# Reading the interface between a nanobody and a DUF3303 protein

Our target is a DUF3303 domain-containing protein from a Dehalococcoidia bacterium. Its site is mostly helical, with a little strand and loop, and it mixes hydrophobic side chains with charged ones.

Here is the target sequence: MRTLVTFSLGTEASNRALRDGSLPKLMEAFMRDYKPEAAYFFTSDSGERGGLFVVDLADPSVAVQVAEFFWLMAVDAHVTLRPAINLDDLRMGLERVLQ

And here is our starting binder, a nanobody: QVQLVESGGGLVQAGGSLRLSCAVSGRTDGIHAMGWFRQAPGKEREFVATISWSSGFALYADSVKGRFTISRDTAKNMVFLQMNSLKIEDTALYYCAVILKSSSAFAFSESAYKYWGQGTQVTVSS

Predicted starting complex, target first:
Amino acid sequence: MRTLVTFSLGTEASNRALRDGSLPKLMEAFMRDYKPEAAYFFTSDSGERGGLFVVDLADPSVAVQVAEFFWLMAVDAHVTLRPAINLDDLRMGLERVLQ
Amino acid sequence: QVQLVESGGGLVQAGGSLRLSCAVSGRTDGIHAMGWFRQAPGKEREFVATISWSSGFALYADSVKGRFTISRDTAKNMVFLQMNSLKIEDTALYYCAVILKSSSAFAFSESAYKYWGQGTQVTVSS
Repeated sequence: MRTLVTFSLGTEASNRALRDGSLPKLMEAFMRDYKPEAAYFFTSDSGERGGLFVVDLADPSVAVQVAEFFWLMAVDAHVTLRPAINLDDLRMGLERVLQ
Repeated sequence: QVQLVESGGGLVQAGGSLRLSCAVSGRTDGIHAMGWFRQAPGKEREFVATISWSSGFALYADSVKGRFTISRDTAKNMVFLQMNSLKIEDTALYYCAVILKSSSAFAFSESAYKYWGQGTQVTVSS
């Protein structure tokens, strides 16, 4: 299942993580373990360092592992997971609905 | 205050196994996670593994993935490190450490860990 993983990191924690190099290590670990098809970084809705990864989760239980990765890694991390469809998925779904 | 006491270190041949234990005492109500670090002679202390106290979800350094398993027993206030397929390169002083819920640093960083044990020596021979 294609999933949009959106995160935000506490400002004080991520400032320290930038200075000591642990923020790049967190990003590298996630990229290695989940091999997202896309990654984007931006300021979150709360104005903190954040971003999103587009990942293909093999089953719903993997979503728990993704959330726990962020919660374990940084105490004040916020994470949301949202199933996402691409244009092909939408086209196929609409074909079924319109039949 | 949290006190940590490691045990289970020793001498083992390459390919062998050891299980390290860490007893946690004192004020344990604020624990976010527990971790293991190691320091080989002449090297910087390095991250080995960390485990969420509440959920049991674990993360590992690449050098130990598939060989080491971190676990915890919250009823007994214990943290364990099962080390299998040991290599000479695993020779080090192994430390148990704790991340508090008040921490503002990341679990790969030593600065996230408020309290540390004295360490237990693991020596792997050929």

Residues are numbered sequentially along each chain, without an antibody numbering scheme. Every structure and binding effect here is computed rather than measured.

At the outset, the nanobody's first binding loop, CDR1, meets target Trp71 and Val75. CDR2 lies against the helix carrying target Glu68, Phe69 and Leu72, while CDR3 reaches target residues from Leu9 to Ala29, along with Met73 and Ala74. A script chooses the replacements, and each design is built on the running best and compared with it.

## The CDR3 edge and the CDR2 face

We begin in CDR3, with aspartate in place of Ser111, a residue that only grazes target Asp20. The replacement is predicted to strengthen binding, and it enters the running best. The new carboxylate sits close to that same Asp20, where we would expect repulsion, so the contacts do not explain the gain.

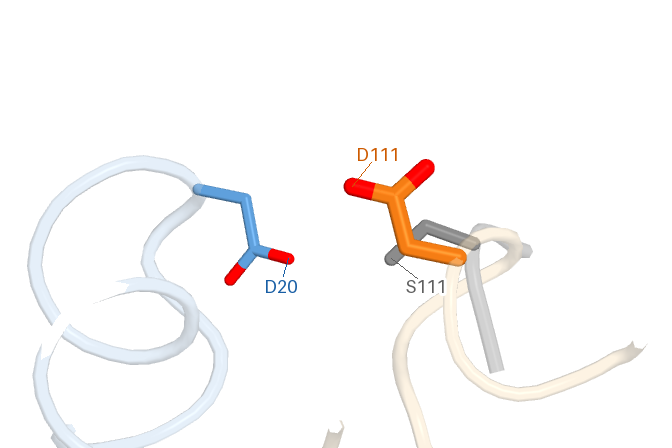
Aspartate in place of binder Ser111 beside target Asp20, with the old side chain in gray, the new one in orange and the target in blue. In every panel, a dashed line is a polar contact in that particular model; a bond that most other predictions lack is treated as absent in the text.

Next we take two replacements together, isoleucine in place of Ala58 and glycine in place of Ala105. Binder Ala58 brushes target Leu72, and binder Ala105 lightly meets target Ala13, Arg16 and Met73. The pair is predicted to weaken binding, so we keep neither. Ile58 has no steady partner on the target, while Gly105 makes a backbone hydrogen bond with target Val75. Next door, the backbone of binder Ser104 trades its bond with target Ala13 for one with Arg16. This design alone cannot tell us which replacement is responsible.

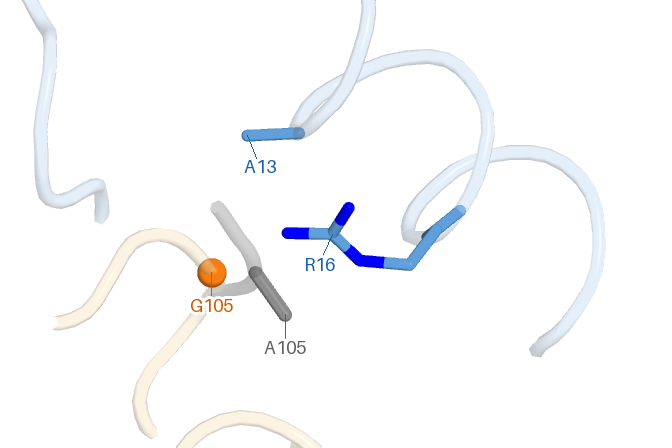
Glycine in place of binder Ala105, with target Ala13 and Arg16.

Now consider glutamate in place of Ser55, a CDR2 residue that hydrogen-bonds to target Glu68. Binding is predicted to weaken sharply, and the serine stays. The model no longer settles on a reliable arrangement for the complex. Plausibly, we have removed a useful hydrogen bond and also pointed one negative charge at another.

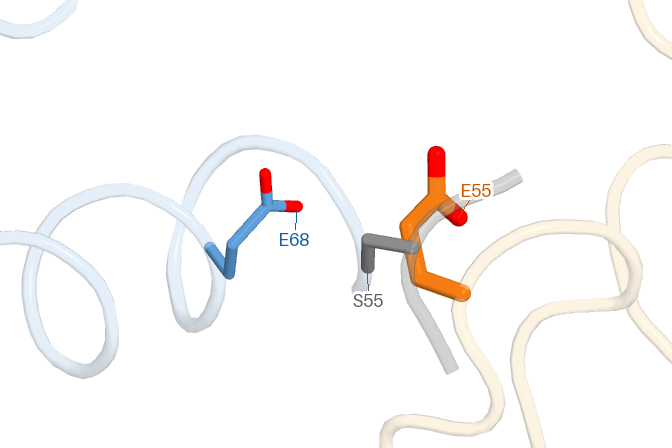
Glutamate in place of binder Ser55, with target Glu68.

What about aspartate in place of Leu59, together with lysine in place of Phe108? The leucine rests on target Phe69 and Leu72, and the phenylalanine on target Lys25, Leu26, Ala29 and Met73. This design is predicted to weaken binding greatly, and we set it aside. Its position on the target is too uncertain to read contacts from. Charged groups are costly to strip of water, so they probably suit these largely nonpolar patches poorly, though we cannot divide the loss between them.

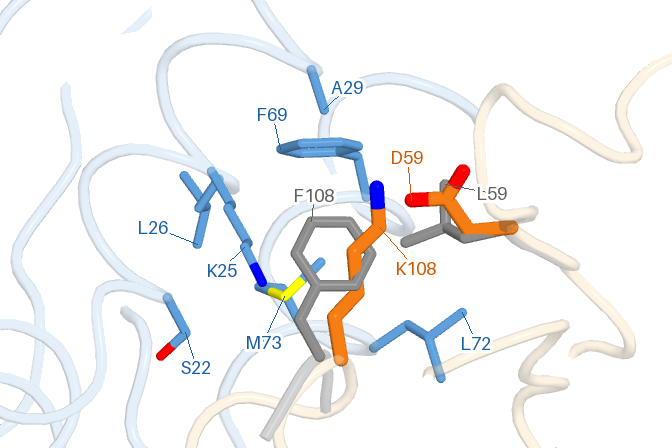
Aspartate in place of binder Leu59 and lysine in place of Phe108, laid onto the earlier pose, with target Lys25, Leu26, Ala29, Phe69, Leu72 and Met73.

We return to the partner of target Glu68, this time with alanine in place of Ser55. The prediction is much weaker binding, so the running best stands. Again there is no dependable bound structure. Alanine adds neither charge nor bulk, so repulsion cannot account for both results at this position. What the two replacements share is the loss of the hydroxyl, which suggests that its hydrogen bond matters.

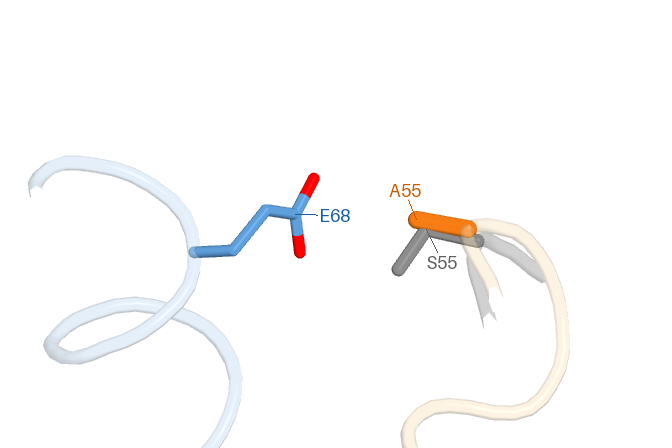
Alanine in place of binder Ser55, with target Glu68.

Staying in CDR2, we try leucine in place of Ile51, which makes only glancing contact with target Leu72. Predicted binding is essentially unchanged, and we retain isoleucine. Leucine touches the target just as lightly, although binder His32 picks up a hydrogen bond to the Leu72 backbone. Exchanging similar side chains at so marginal a contact probably changes little.

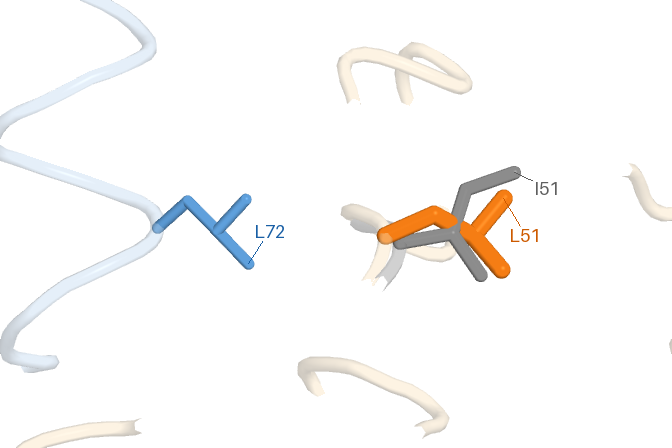
Leucine in place of binder Ile51, with target Leu72.

## The middle of CDR3

The next design has proline in place of Ser109, which hydrogen-bonds to target Asp20. It is predicted to weaken binding severely and is dropped. The nanobody cannot be placed with confidence. Proline has neither a hydroxyl nor a backbone NH to offer an aspartate, and it restricts the loop's shape, so either effect could lie behind the result.

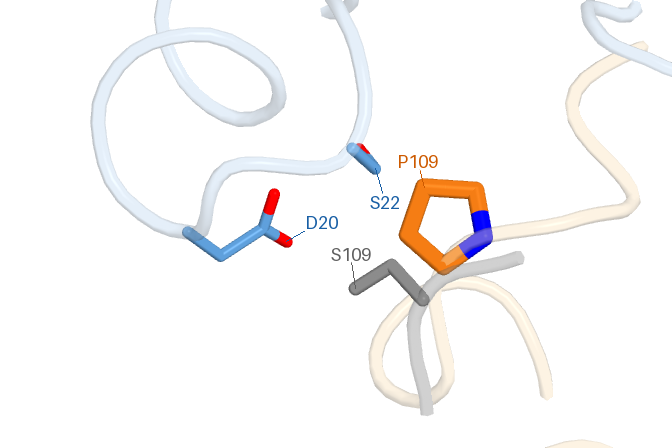
Proline in place of binder Ser109, laid onto the earlier pose, with target Asp20 and Ser22.

Now we put tryptophan in place of Phe106. The phenylalanine sits in a pocket formed by target Leu9, Ala13, Ser14, Ala17, Ser22, Leu23, Leu26, Met73 and Ala74. Tryptophan is predicted to weaken binding, so phenylalanine remains. The larger ring keeps most of those neighbors and even hydrogen-bonds to Ser22, but it loses Ser14, and binder Ser104 again shifts its backbone bond from target Ala13 to Arg16. The extra bulk may change how the loop sits, at a cost the new bond does not repay.

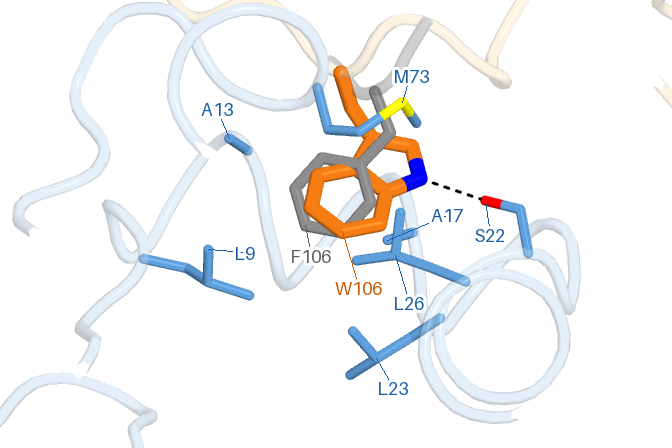
Tryptophan in place of binder Phe106, among target Leu9, Ala13, Ala17, Ser22, Leu23, Leu26 and Met73.

Here is glycine in place of Ala105 on its own. Recall that the alanine just skims target Ala13, Arg16 and Met73. Binding is predicted to stay about level, and the replacement is not adopted. The glycine's backbone bond with target Val75 reappears, and binder Asp111 gains a salt bridge with target Arg16. Against that, binder His32 loses its packing on target Val75, and binder Phe106 its packing on target Met73. These shifts may roughly cancel. We can now infer that the earlier pair suffered from Ile58, alone or in combination with the glycine.

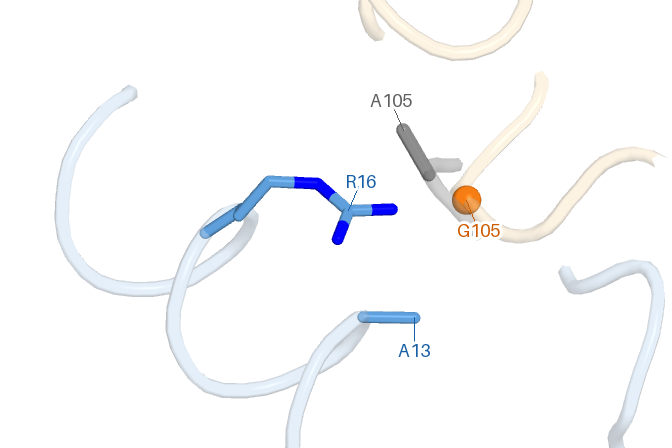
Glycine in place of binder Ala105 as a single replacement, with target Ala13 and Arg16.

One position back, we try lysine in place of Ser104. The serine lies against target Glu12 and shares a backbone hydrogen bond with target Ala13. This is predicted to strengthen binding, and Lys104 joins Asp111 in the running best. Both contacts persist, and binder His32 gains a hydrogen bond to the backbone of target Leu72. A positive charge near Glu12 may help, but no salt bridge appears, so that explanation is tentative.

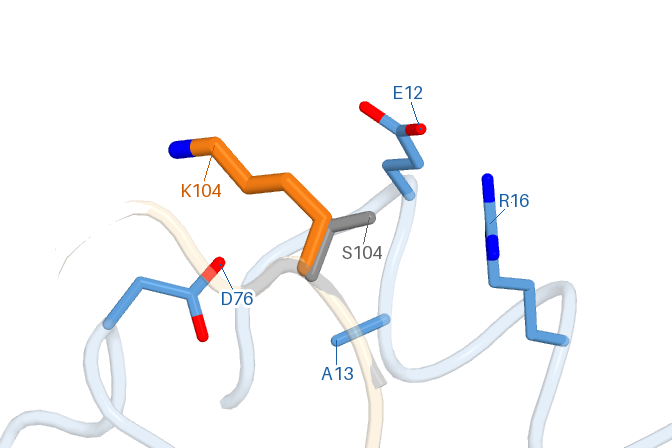
Lysine in place of binder Ser104, with target Glu12, Ala13, Arg16 and Asp76.

On that background comes tryptophan in place of Ala105, which now has faint contacts with target Ala13, Arg16, Met73 and Ala74. Predicted binding weakens by a large margin, and we keep alanine. The indole does lie against Arg16, while binder Asp111 is no longer close to target Asp20. Neither change obviously explains the loss. Since glycine is tolerated here, the likeliest reading is that this position needs to stay small.

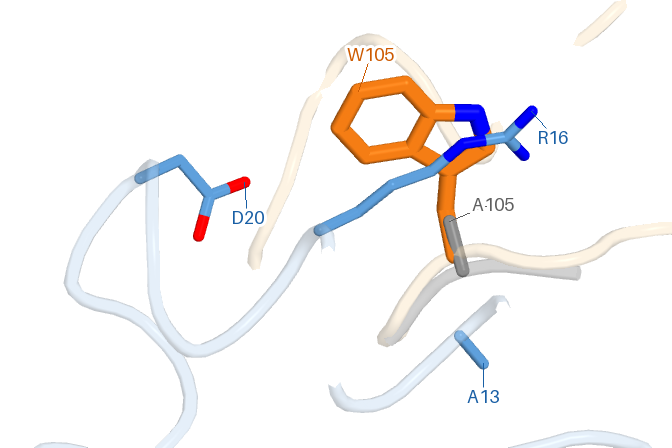
Tryptophan in place of binder Ala105, with target Ala13, Arg16 and Asp20.

## The CDR1 contact and the hydrophobic pocket

We move to CDR1 for phenylalanine in place of His32. The histidine hydrogen-bonds to the backbone of target Trp71 and Leu72 and leans on Val75. The replacement is predicted to weaken binding greatly, and it goes no further. The new ring lies against Leu72 and Val75 but cannot make those hydrogen bonds, and binder Lys104 and Phe106 both lose some packing. Histidine's ring nitrogens seem to supply something that hydrophobic contact cannot replace.

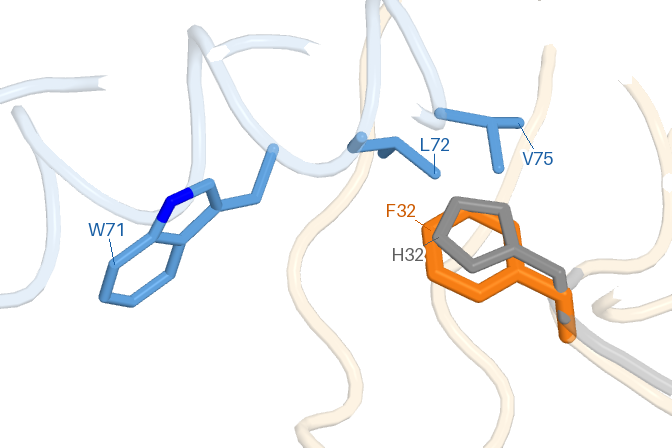
Phenylalanine in place of binder His32, with target Trp71, Leu72 and Val75.

Back in CDR3, consider tyrosine in place of Phe106, the ring surrounded by target Leu9, Leu23, Leu26 and their neighbors. Binding is predicted to be far weaker, so the running best is unchanged. Tyrosine loses contact with target Ser22 and Leu23. Binder Lys104 gives up target Glu12 and Ala13 for a salt bridge with Asp76, and binder His32 loses its bond to target Leu72. A mostly nonpolar pocket probably has little room for the hydroxyl and little to offer it, which fits the snug site that tryptophan suggests.

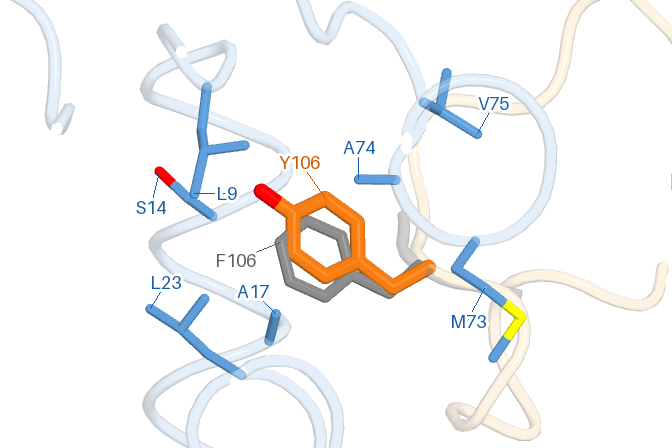
Tyrosine in place of binder Phe106, among target Leu9, Ser14, Ala17, Leu23, Met73, Ala74 and Val75.

Suppose we combine tryptophan in place of Ala105 with tyrosine in place of Phe106, changing both the light contact near target Arg16 and the ring in the pocket. Together they are predicted to weaken binding steeply, and both are discarded. No trustworthy pose emerges. Each is unfavorable alone, and we see no sign that either compensates for the other.

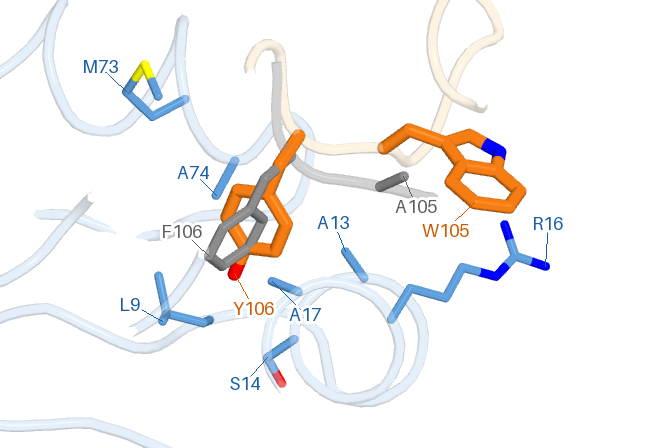
Tryptophan in place of binder Ala105 and tyrosine in place of Phe106, with target Leu9, Ala13, Ser14, Arg16, Ala17, Met73 and Ala74.

## Around target Val75 and Phe69

Earlier along CDR3, we put phenylalanine in place of Ile99 and aspartate in place of Lys101. Both original residues only just reach target Val75. The design is predicted to strengthen binding, and both replacements pass into the running best. Phe99 now packs against Val75, while Asp101 stays at the fringe, and binder Lys104 loses its backbone bond with target Ala13. Fuller hydrophobic contact is an appealing explanation, but the charge reversal arrives with it, so we cannot credit either alone.

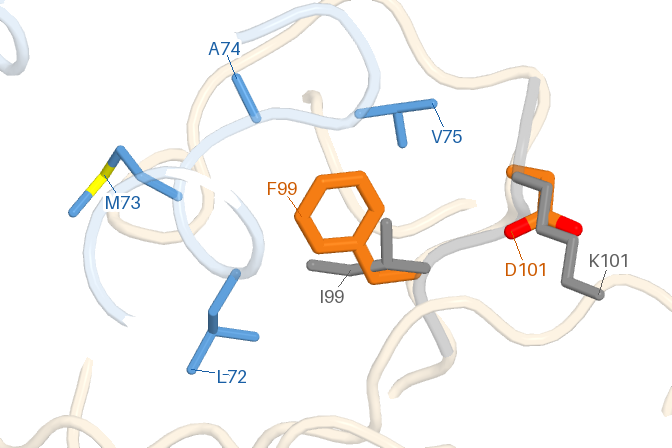
Phenylalanine in place of binder Ile99 and aspartate in place of Lys101, with target Leu72, Met73, Ala74 and Val75.

Now take histidine in place of Leu59 and arginine in place of Asp101. The leucine sits against target Phe69 and Leu72, and the aspartate brushes target Val75. Predicted binding hardly moves, and the running best holds. His59 keeps Phe69 and exchanges Leu72 for target Met73, while Arg101 remains peripheral. The backbones of binder Ser103 and Lys104 gain bonds to target Arg16, and binder Phe106 loses Met73. Both positions may have some latitude, although opposing effects could be cancelling.

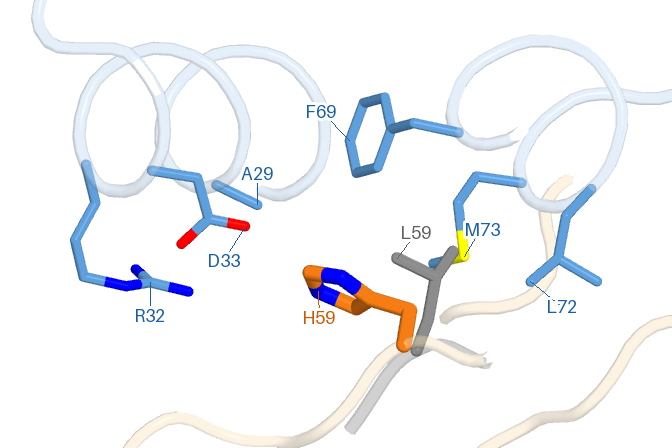
Histidine in place of binder Leu59, with target Ala29, Arg32, Asp33, Phe69, Leu72 and Met73.

## The whole interface

The best design overall carries Phe99, Asp101, Lys104 and Asp111, all in CDR3. It is predicted to bind far more strongly than the start, and its interface is modelled with confidence.

Its sequence is: QVQLVESGGGLVQAGGSLRLSCAVSGRTDGIHAMGWFRQAPGKEREFVATISWSSGFALYADSVKGRFTISRDTAKNMVFLQMNSLKIEDTALYYCAVFLDSSKAFAFSEDAYKYWGQGTQVTVSS

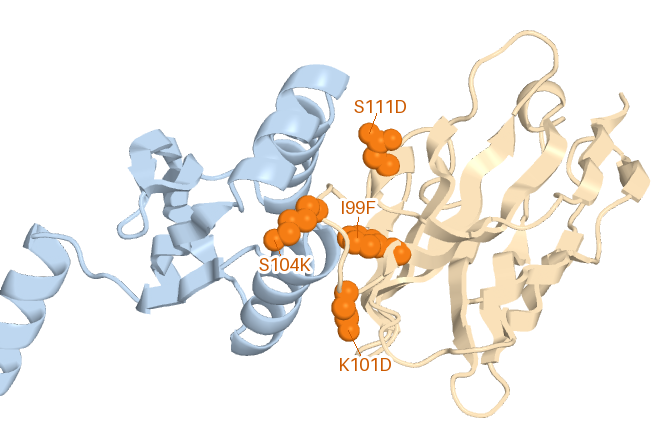
The final complex, with the target in pale blue, the binder in pale orange and the side chains that differ from the start as orange spheres.

So what does this target want? The predictions favor phenylalanine at binder position 106 to fill the hydrophobic pocket, with a small residue beside it at 105. They also favor specific hydrogen-bond partners: binder His32 for the target backbone at Trp71 and Leu72, binder Ser55 for target Glu68, and binder Ser109 for target Asp20.

Nonpolar packing by binder Leu59, Phe99 and Phe108 looks useful too, though that evidence comes only from paired replacements. The nanobody's framework adds salt bridges, untested here, from Asp62 to target Arg32 and from Lys65 to target Asp33. Around this core, the predictions prefer lysine at binder position 104 and aspartate at 111, for reasons the contacts leave open.

The things to avoid in the binder, on these predictions, are a larger or more polar ring at 106, bulk at 105, proline at 109, and the loss of hydrogen-bonding groups at 32 or 55. The same goes for charging 59 and 108 together, and probably for isoleucine at 58.